# Side-chain swaps in a minibinder against Methylophilus thioredoxin

The surface this binder covered on thioredoxin from Methylophilus sp. was mainly the exposed side of a helix, where proline, alanine and leucine formed a nonpolar patch bordered by lysines. The site extended into the following loop and across to a threonine from later in the chain. The binder was a helical protein of 81 residues.

Target sequence: MRRFFCKDALIEATNTHIHPEENHMKPFLLSALLLFSSLAQAEVTPFNAAEFDQKMKAGEAMVVAAHAPWCPTCRAQKPLLKALSLQPEYQALTIYEIDFDSQKTVLAGLKINRQSTIVAFKHGKEVSRSIGATSTSAIASVLKATE

Starting binder sequence: SSARRRLIGIAEYFLENADPPPADGRRSLLDIFRRALADDDGDLSDADVAELERLIEGLYDADKETFHDLMREIRRVALRQ

Computed backbone of the complex, before any changes:
Amino acid sequence: MRRFFCKDALIEATNTHIHPEENHMKPFLLSALLLFSSLAQAEVTPFNAAEFDQKMKAGEAMVVAAHAPWCPTCRAQKPLLKALSLQPEYQALTIYEIDFDSQKTVLAGLKINRQSTIVAFKHGKEVSRSIGATSTSAIASVLKATE
Amino acid sequence: SSARRRLIGIAEYFLENADPPPADGRRSLLDIFRRALADDDGDLSDADVAELERLIEGLYDADKETFHDLMREIRRVALRQ
Repeated sequence: MRRFFCKDALIEATNTHIHPEENHMKPFLLSALLLFSSLAQAEVTPFNAAEFDQKMKAGEAMVVAAHAPWCPTCRAQKPLLKALSLQPEYQALTIYEIDFDSQKTVLAGLKINRQSTIVAFKHGKEVSRSIGATSTSAIASVLKATE
Repeated sequence: SSARRRLIGIAEYFLENADPPPADGRRSLLDIFRRALADDDGDLSDADVAELERLIEGLYDADKETFHDLMREIRRVALRQ
């Protein structure tokens, strides 16, 4: 019986199961943490119907802006939306840009008839709308409705 | 700091690939910059605030090249620290 316990001591070769591949995951985890940090940025992003529908169902705050490159009002609005989105109260706010020329079905579904229309959503519903706004106060008033 | 992050983020947006806004947007953009400075909680020095105020004022009438030069300077001052 005693010599079988000596054989069990040789099973300390279970140290061969201490393959340190798991320990080399640290660089990957550090990379994942860095990616985490970059996801916290406020963002103006192209409209995505699947994401929009998911956020509507979740009751998340969102803004959409109908944009056309040929529209001077739209060109004034886009940098202002970016600048306002960097305010602390809007860090988690998603702002979708809808292409007025190529996304007609999306526009129709949201009852958007004009370029330069900005629409805010919260709690699964529209809460504010503006057309042609280029003043800070007018644009900020739409975003503020998402608070 | 929220003020530094806002100043840097706006400047980098224009430096990456954005034309200066038309006149309708210039006054509104200056207002947003000035509000970011007013929201500063003492993180920027008085000298840096004064320098940023001059740079921001210069954006109103700047041509495209000057506008981007001013954005580069705004970013530089906001990163100072």

All structures were modelled, and the binding effects were predicted from them rather than measured. Each trial was compared with the parent sequence, meaning the best design up to that point. Residues belong to the binder unless marked as the target's.

## Trial 1: D24E and S28A

The model output for D24E with S28A was essentially unaltered binding. In helix 2, A28 lost the serine's hydrogen bond to the backbone of target T134 but kept its own backbone bond to target T136. E24 reached target T73 with a new hydrogen bond. Either the serine hydroxyl mattered little or the changes offset each other, and the parent sequence stayed.

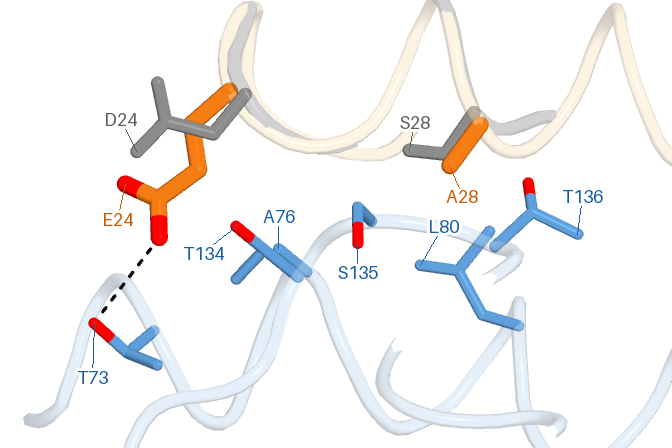
S28A and D24E near target T73, L80, T134 and T136, with old side chains gray, new ones orange and target residues blue. These views use one predicted model apiece and draw its polar contacts as dashes; the text follows the consensus of the predictions, so the two can differ.

## Trial 2: Y13M and D24G

Edited by Y13M and D24G, the binder was predicted to bind far less strongly. Y13 in helix 1 had rested against target P79 and K82, whereas D24 only grazed target T134. The variant could not be placed reliably and was dropped. Losing an aromatic ring against proline was a plausible cause, though glycine may also have loosened helix 2.

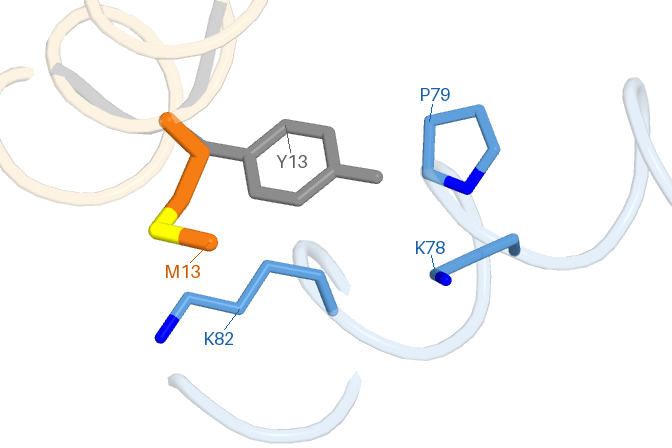
Y13M laid onto the parent's pose, beside target K78, P79 and K82.

## Trial 3: R6Q and I32T

With R6Q and I32T introduced, binding was expected to weaken sharply. R6 had lain along target L86, Q87 and P88, and I32 had nestled among target L80, A83, L84 and T136. No dependable pose emerged, and neither swap was kept. Glutamine has less reach than arginine and threonine is more polar than isoleucine, so either could have hurt.

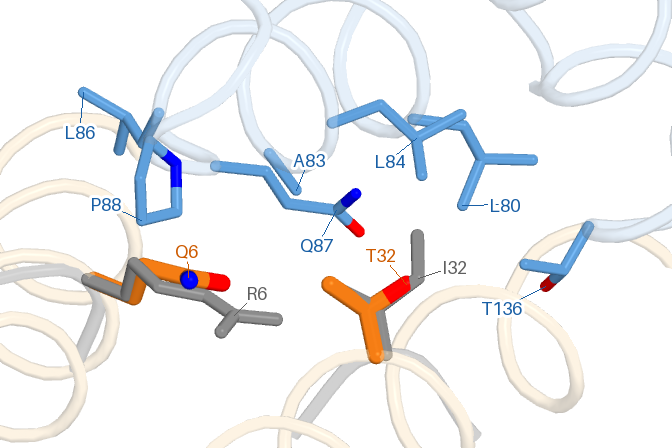
I32T and R6Q overlaid on the parent's pose, with target L80, A83, L84 and L86 to P88.

## Trial 4: D24S and I32S

For D24S with I32S, the model indicated greatly impaired binding. It gave no trustworthy placement, and the pair was discarded. Since D24 had hardly met the target, the likelier cause was position 32, where a small, polar serine would cover target L80, A83 and L84 poorly.

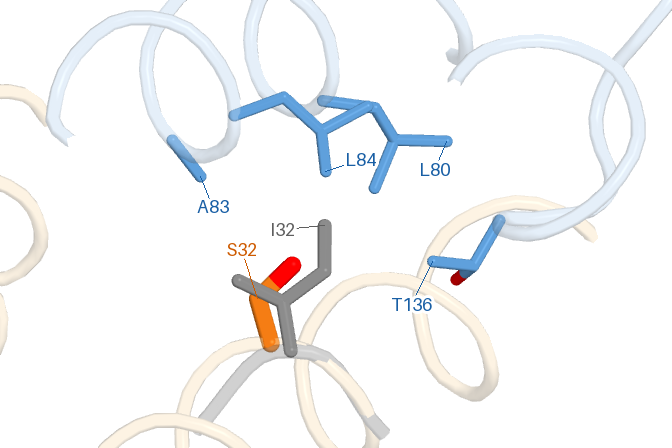
I32S superimposed on the parent's pose, among target L80, A83, L84 and T136.

## Trial 5: R35E and D69S

A binder carrying R35E and D69S was predicted to bind less strongly. Neither position 35 in helix 2 nor position 69 in helix 4 touched the target consistently, before or after, so the contacts did not explain the result. The parent sequence was retained.

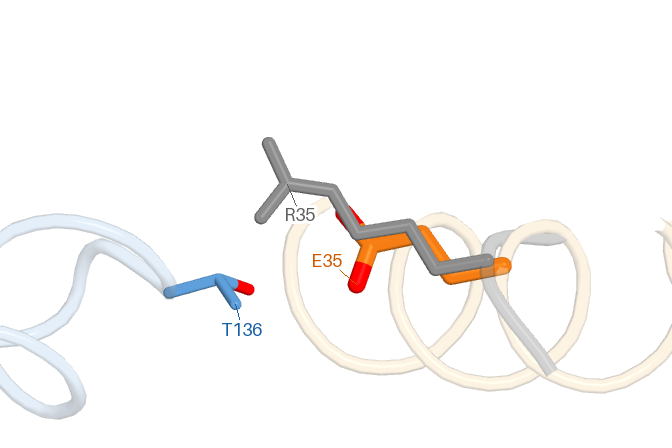
R35E shown with target T136.

## Trial 6: G25V and S28G

Introducing G25V and S28G improved predicted binding. V25 settled against target L80, which glycine had only skimmed, while G28 gave up the hydrogen bonds to target T134 and T136. Elsewhere, Y13 gained target K78, P22 left target A76, and I32 left target L80. Valine's nonpolar contact may have outweighed the losses, but neither swap was tested alone. Both entered the parent sequence.

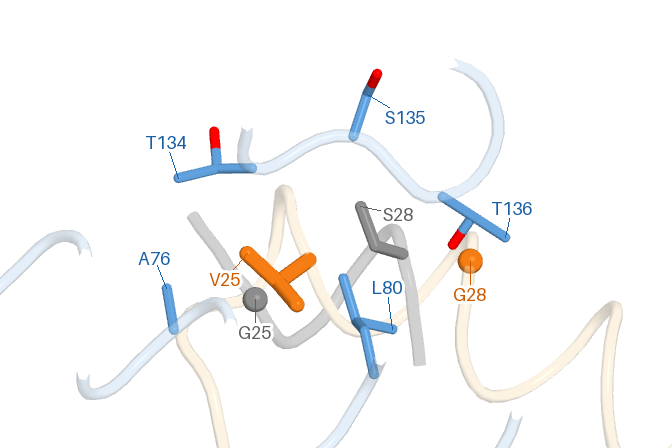
S28G and G25V beside target A76, L80, T134 and T136.

## Trial 7: R6T and Y13Q

The model output for R6T with Y13Q was severely impaired binding. T6 and Q13 formed hydrogen bonds to the target backbone at L86 and P79, respectively. However, T6 no longer reached target Q87 and P88, and Q13 lost the ring's packing against target K78 and P79. The new bonds apparently could not replace that coverage, and both swaps were dropped.

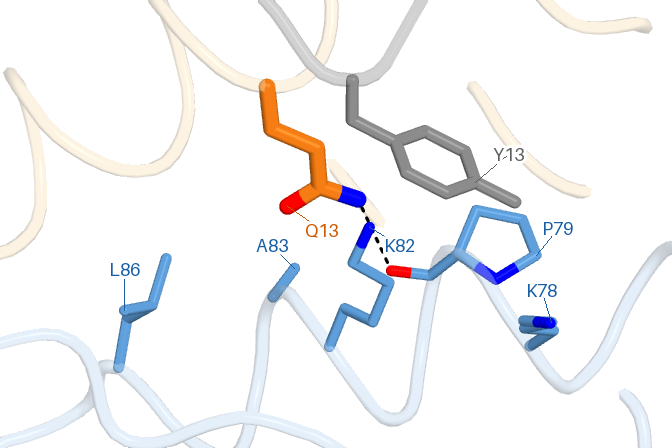
Y13Q facing target K78, P79 and K82.

## Trial 8: I10L and R35Y

Once edited by I10L and R35Y, the binder was expected to bind much less strongly. In the parent sequence, I10 sat on target A83 and R35 now formed a salt bridge with target E89. Tyrosine could not supply that charge, and leucine's different branching may have fitted poorly. The variant's pose was too uncertain to tell, and it was set aside.

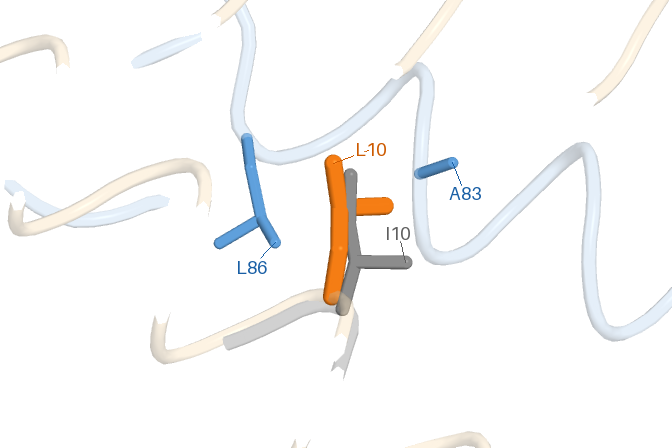
I10L laid onto the parent's pose, near target A83 and L86.

## Trial 9: R5Q and I10W

With R5Q and I10W in place, computed binding weakened greatly. Position 5 had no stable target contact in either form. W10 still met target A83, hydrogen bonded to its backbone and reached target L86. Meanwhile, Y13 lost target K78, R6 traded packing for a hydrogen bond at target Q87, and L29 gained target P79. The bulky indole may have shifted the binder's seating. Neither swap was kept.

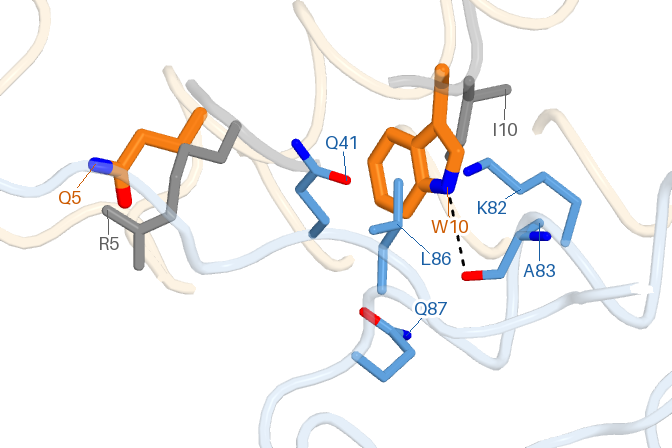
I10W and R5Q with target K82, A83, L86 and Q87.

## Trial 10: R6K and V25G

Modelling R6K with V25G gave much poorer binding. The variant had no reliable placement and was rejected. Glycine removed the side chain that had covered target L80. Lysine kept the positive charge but lacked arginine's flat guanidinium group, which may have suited the target's L86 to P88 stretch.

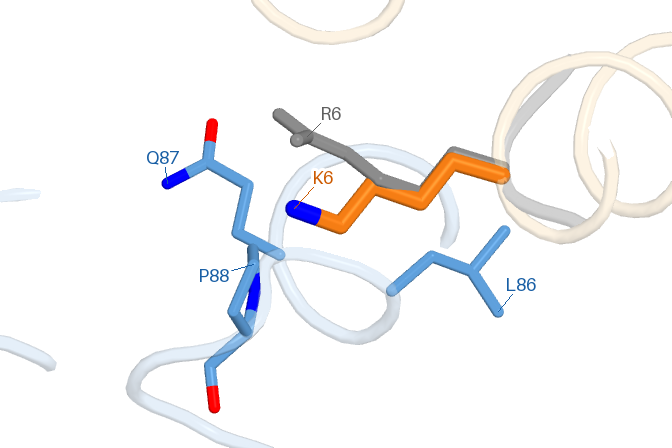
R6K overlaid on the parent's pose, along target L86, Q87 and P88.

## Trial 11: D31E and E53R

The binder with D31E and E53R was predicted to bind more strongly. The longer E31 just brushed target T136, and position 53 in helix 3 made no lasting contact as either residue. V25 picked up target P79 while Y13 released target K78. These small shifts did not clearly explain the gain. Both swaps were carried forward.

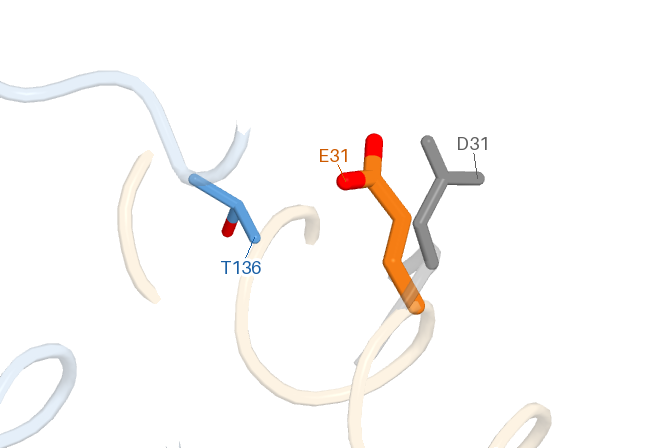
D31E next to target T136.

## Trial 12: S2E and E31K

After S2E and E31K were introduced, predicted binding stayed about the same. E2 leaned more fully on target P88 than serine had, K31 lost the faint touch on target T136, and R35 gained packing and a hydrogen bond with target Q87. Unless the swaps cancelled out, a negative charge at position 31 was not essential. The parent sequence stood.

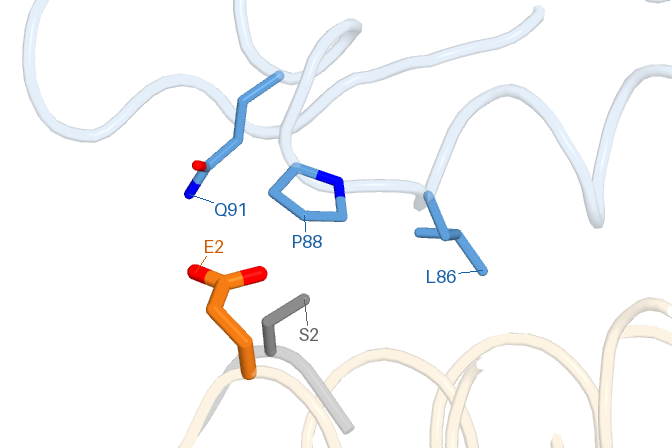
S2E near target L86, P88 and Q91.

## Trial 13: I10T and Y13M

The model output for I10T with Y13M was heavily impaired binding. Threonine put a hydroxyl where isoleucine had met target A83, and methionine removed the ring from target P79 and K82. Both changes plausibly eroded the binding face of helix 1, but no convincing pose was available to check. The pair was discarded.

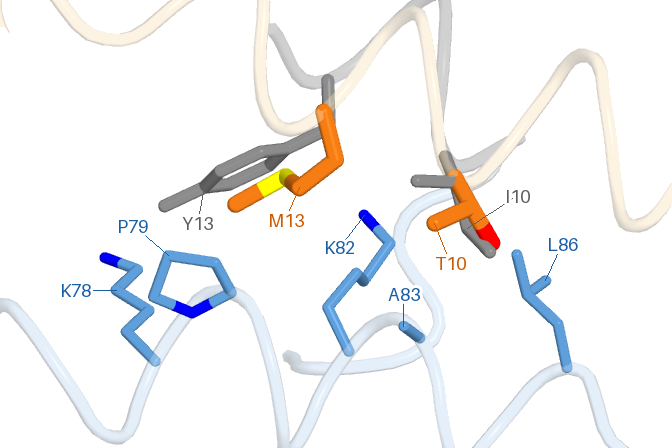
Y13M and I10T with target P79, K82, A83 and L86.

## Trial 14: S2W and E12L

Edited by S2W and E12L, the binder was expected to bind less strongly. W2 spread over target P88 and Q91, while L12 lost a marginal contact with target A40. R6 came away from target P88, and R5 lost the contacts it had by then made with target Q91 and the target's L86 backbone. Tryptophan may have displaced its neighbours. Neither swap was retained.

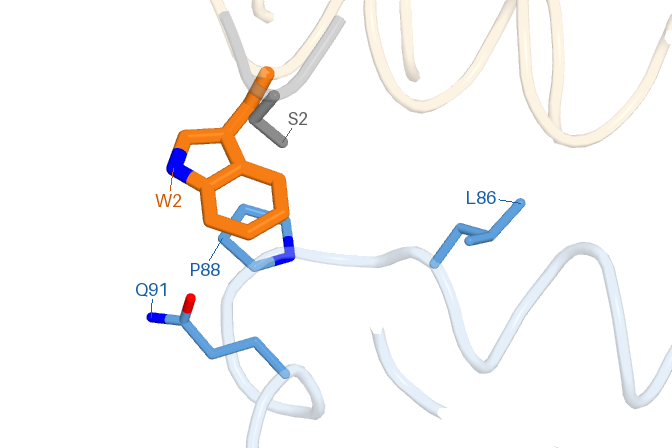
S2W beside target L86, P88 and Q91.

## Trial 15: F14L and A18P

When F14L and A18P were introduced, modelled binding improved. L14 only grazed target P79, where phenylalanine had rested, and loop position 18 had no regular target contact either way. R5 also lost its hold on target L86 and Q91, and V25 left target P79. The contacts therefore did not account for the gain, although proline might have stiffened the loop. Both swaps joined the parent sequence.

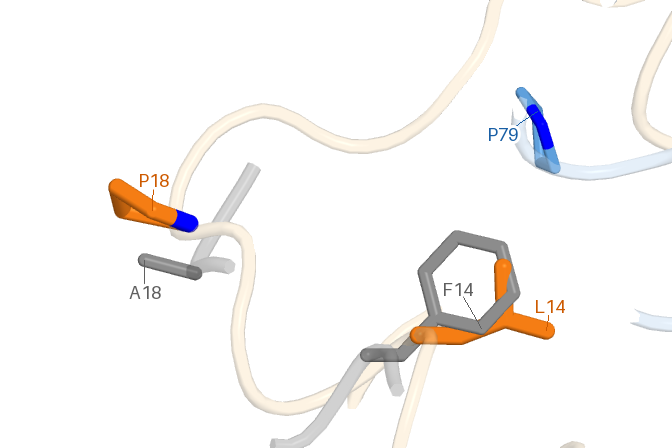
F14L and A18P shown with target P79.

## Trial 16: V25F and R35K

For V25F with R35K, the model returned far weaker binding. F25 kept valine's contacts with target A76 and L80 and extended to target Q77 and T134. However, G28 lost the backbone hydrogen bond it had regained with target T136, and K35 lay against target Q87 instead of pairing with target E89. Crowding by the ring or loss of the salt bridge could have been responsible. Both swaps were dropped.

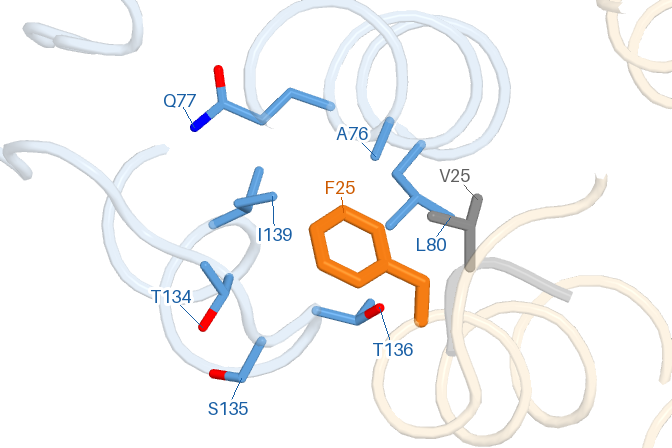
V25F among target A76, Q77, L80, T134 and T136.

## Trial 17: S2I and I32R

A binder bearing S2I and I32R was predicted to bind far less strongly. It could not be positioned with confidence and was rejected. S2 had scarcely touched target P88, so suspicion fell on R32, which would bring a long, charged side chain into the nonpolar patch of target L80, A83 and L84.

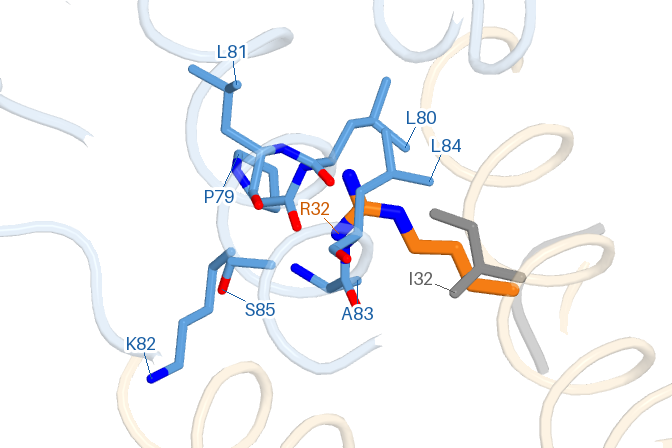
I32R superimposed on the parent's pose, against target L80, A83 and L84.

## Trial 18: R6F and I10V

Introducing R6F and I10V weakened predicted binding by a wide margin. F6 held target L86 and Q87 but exchanged target P88 for A83, while V10 touched target A83 and L86. New contacts from S2 to target P88 and V25 to target P79 evidently did not compensate. Arginine's reach or isoleucine's extra carbon may have been missed, and the parent sequence stayed.

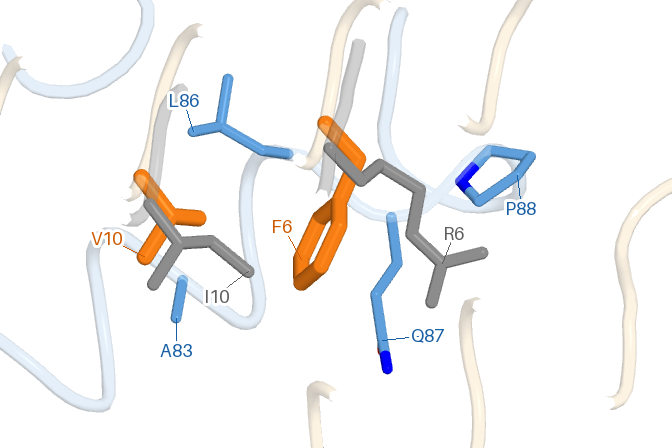
R6F and I10V facing target A83, L86, Q87 and P88.

## Trial 19: I10V and L29F

The model output for I10V with L29F was greatly impaired binding. V10 remained on target A83, F29 expanded from target L80 onto P79 and A83, and R35 gained a hydrogen bond to target Q87. Sharing I10V with the previous trial made valine a suspect, though phenylalanine could also have overfilled the interface. Neither swap was kept.

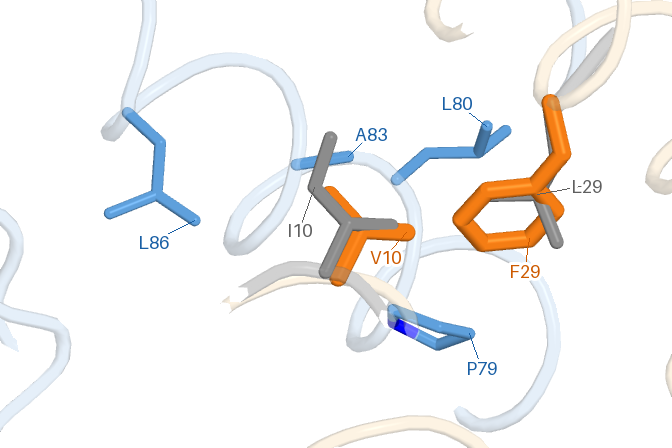
L29F and I10V with target P79, L80, A83 and L86.

## The best design

The best design came from trial 15 and carried F14L, A18P, G25V, S28G, D31E and E53R. It was predicted to bind far better than the starting binder, and its interface was modelled with confidence.

Final binder sequence: SSARRRLIGIAEYLLENPDPPPADVRRGLLEIFRRALADDDGDLSDADVAELRRLIEGLYDADKETFHDLMREIRRVALRQ

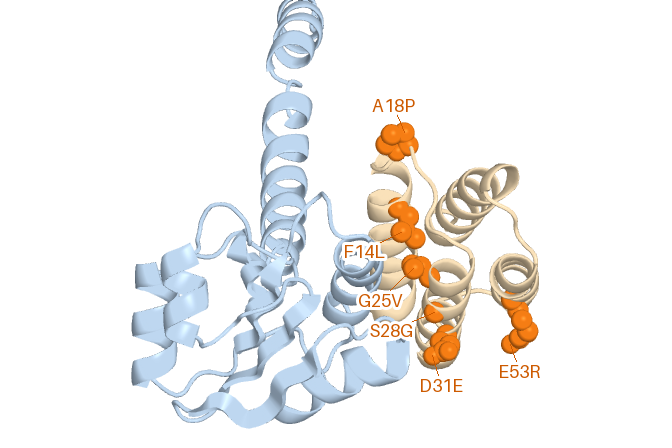
The whole final complex, with the target pale blue, the binder pale orange and side chains that differ from the start as orange spheres.

## What this target wants from a binder

On helix 1, the predictions favored a long arginine at position 6 along target L86 to P88, isoleucine at 10 over target A83, and an aromatic tyrosine at 13 against target P79 and K82.

On helix 2, they favored aliphatic side chains: V25 on target A76 and L80, L29 on target L80, and I32 among target L80, A83, L84 and T136. A small residue at 28 offered a backbone hydrogen bond to target T136, and R35 paired with target E89.

Because the swaps came in pairs, these individual preferences remained inferences. Still, every variant that replaced R6, I10, Y13 or I32 was predicted to bind far worse, even with a conservative replacement. The predictions argued particularly against polar or charged residues at 32, and against large aromatics at 2, 10, 25 or 29, which touched more of the target in designs that nonetheless fared worse.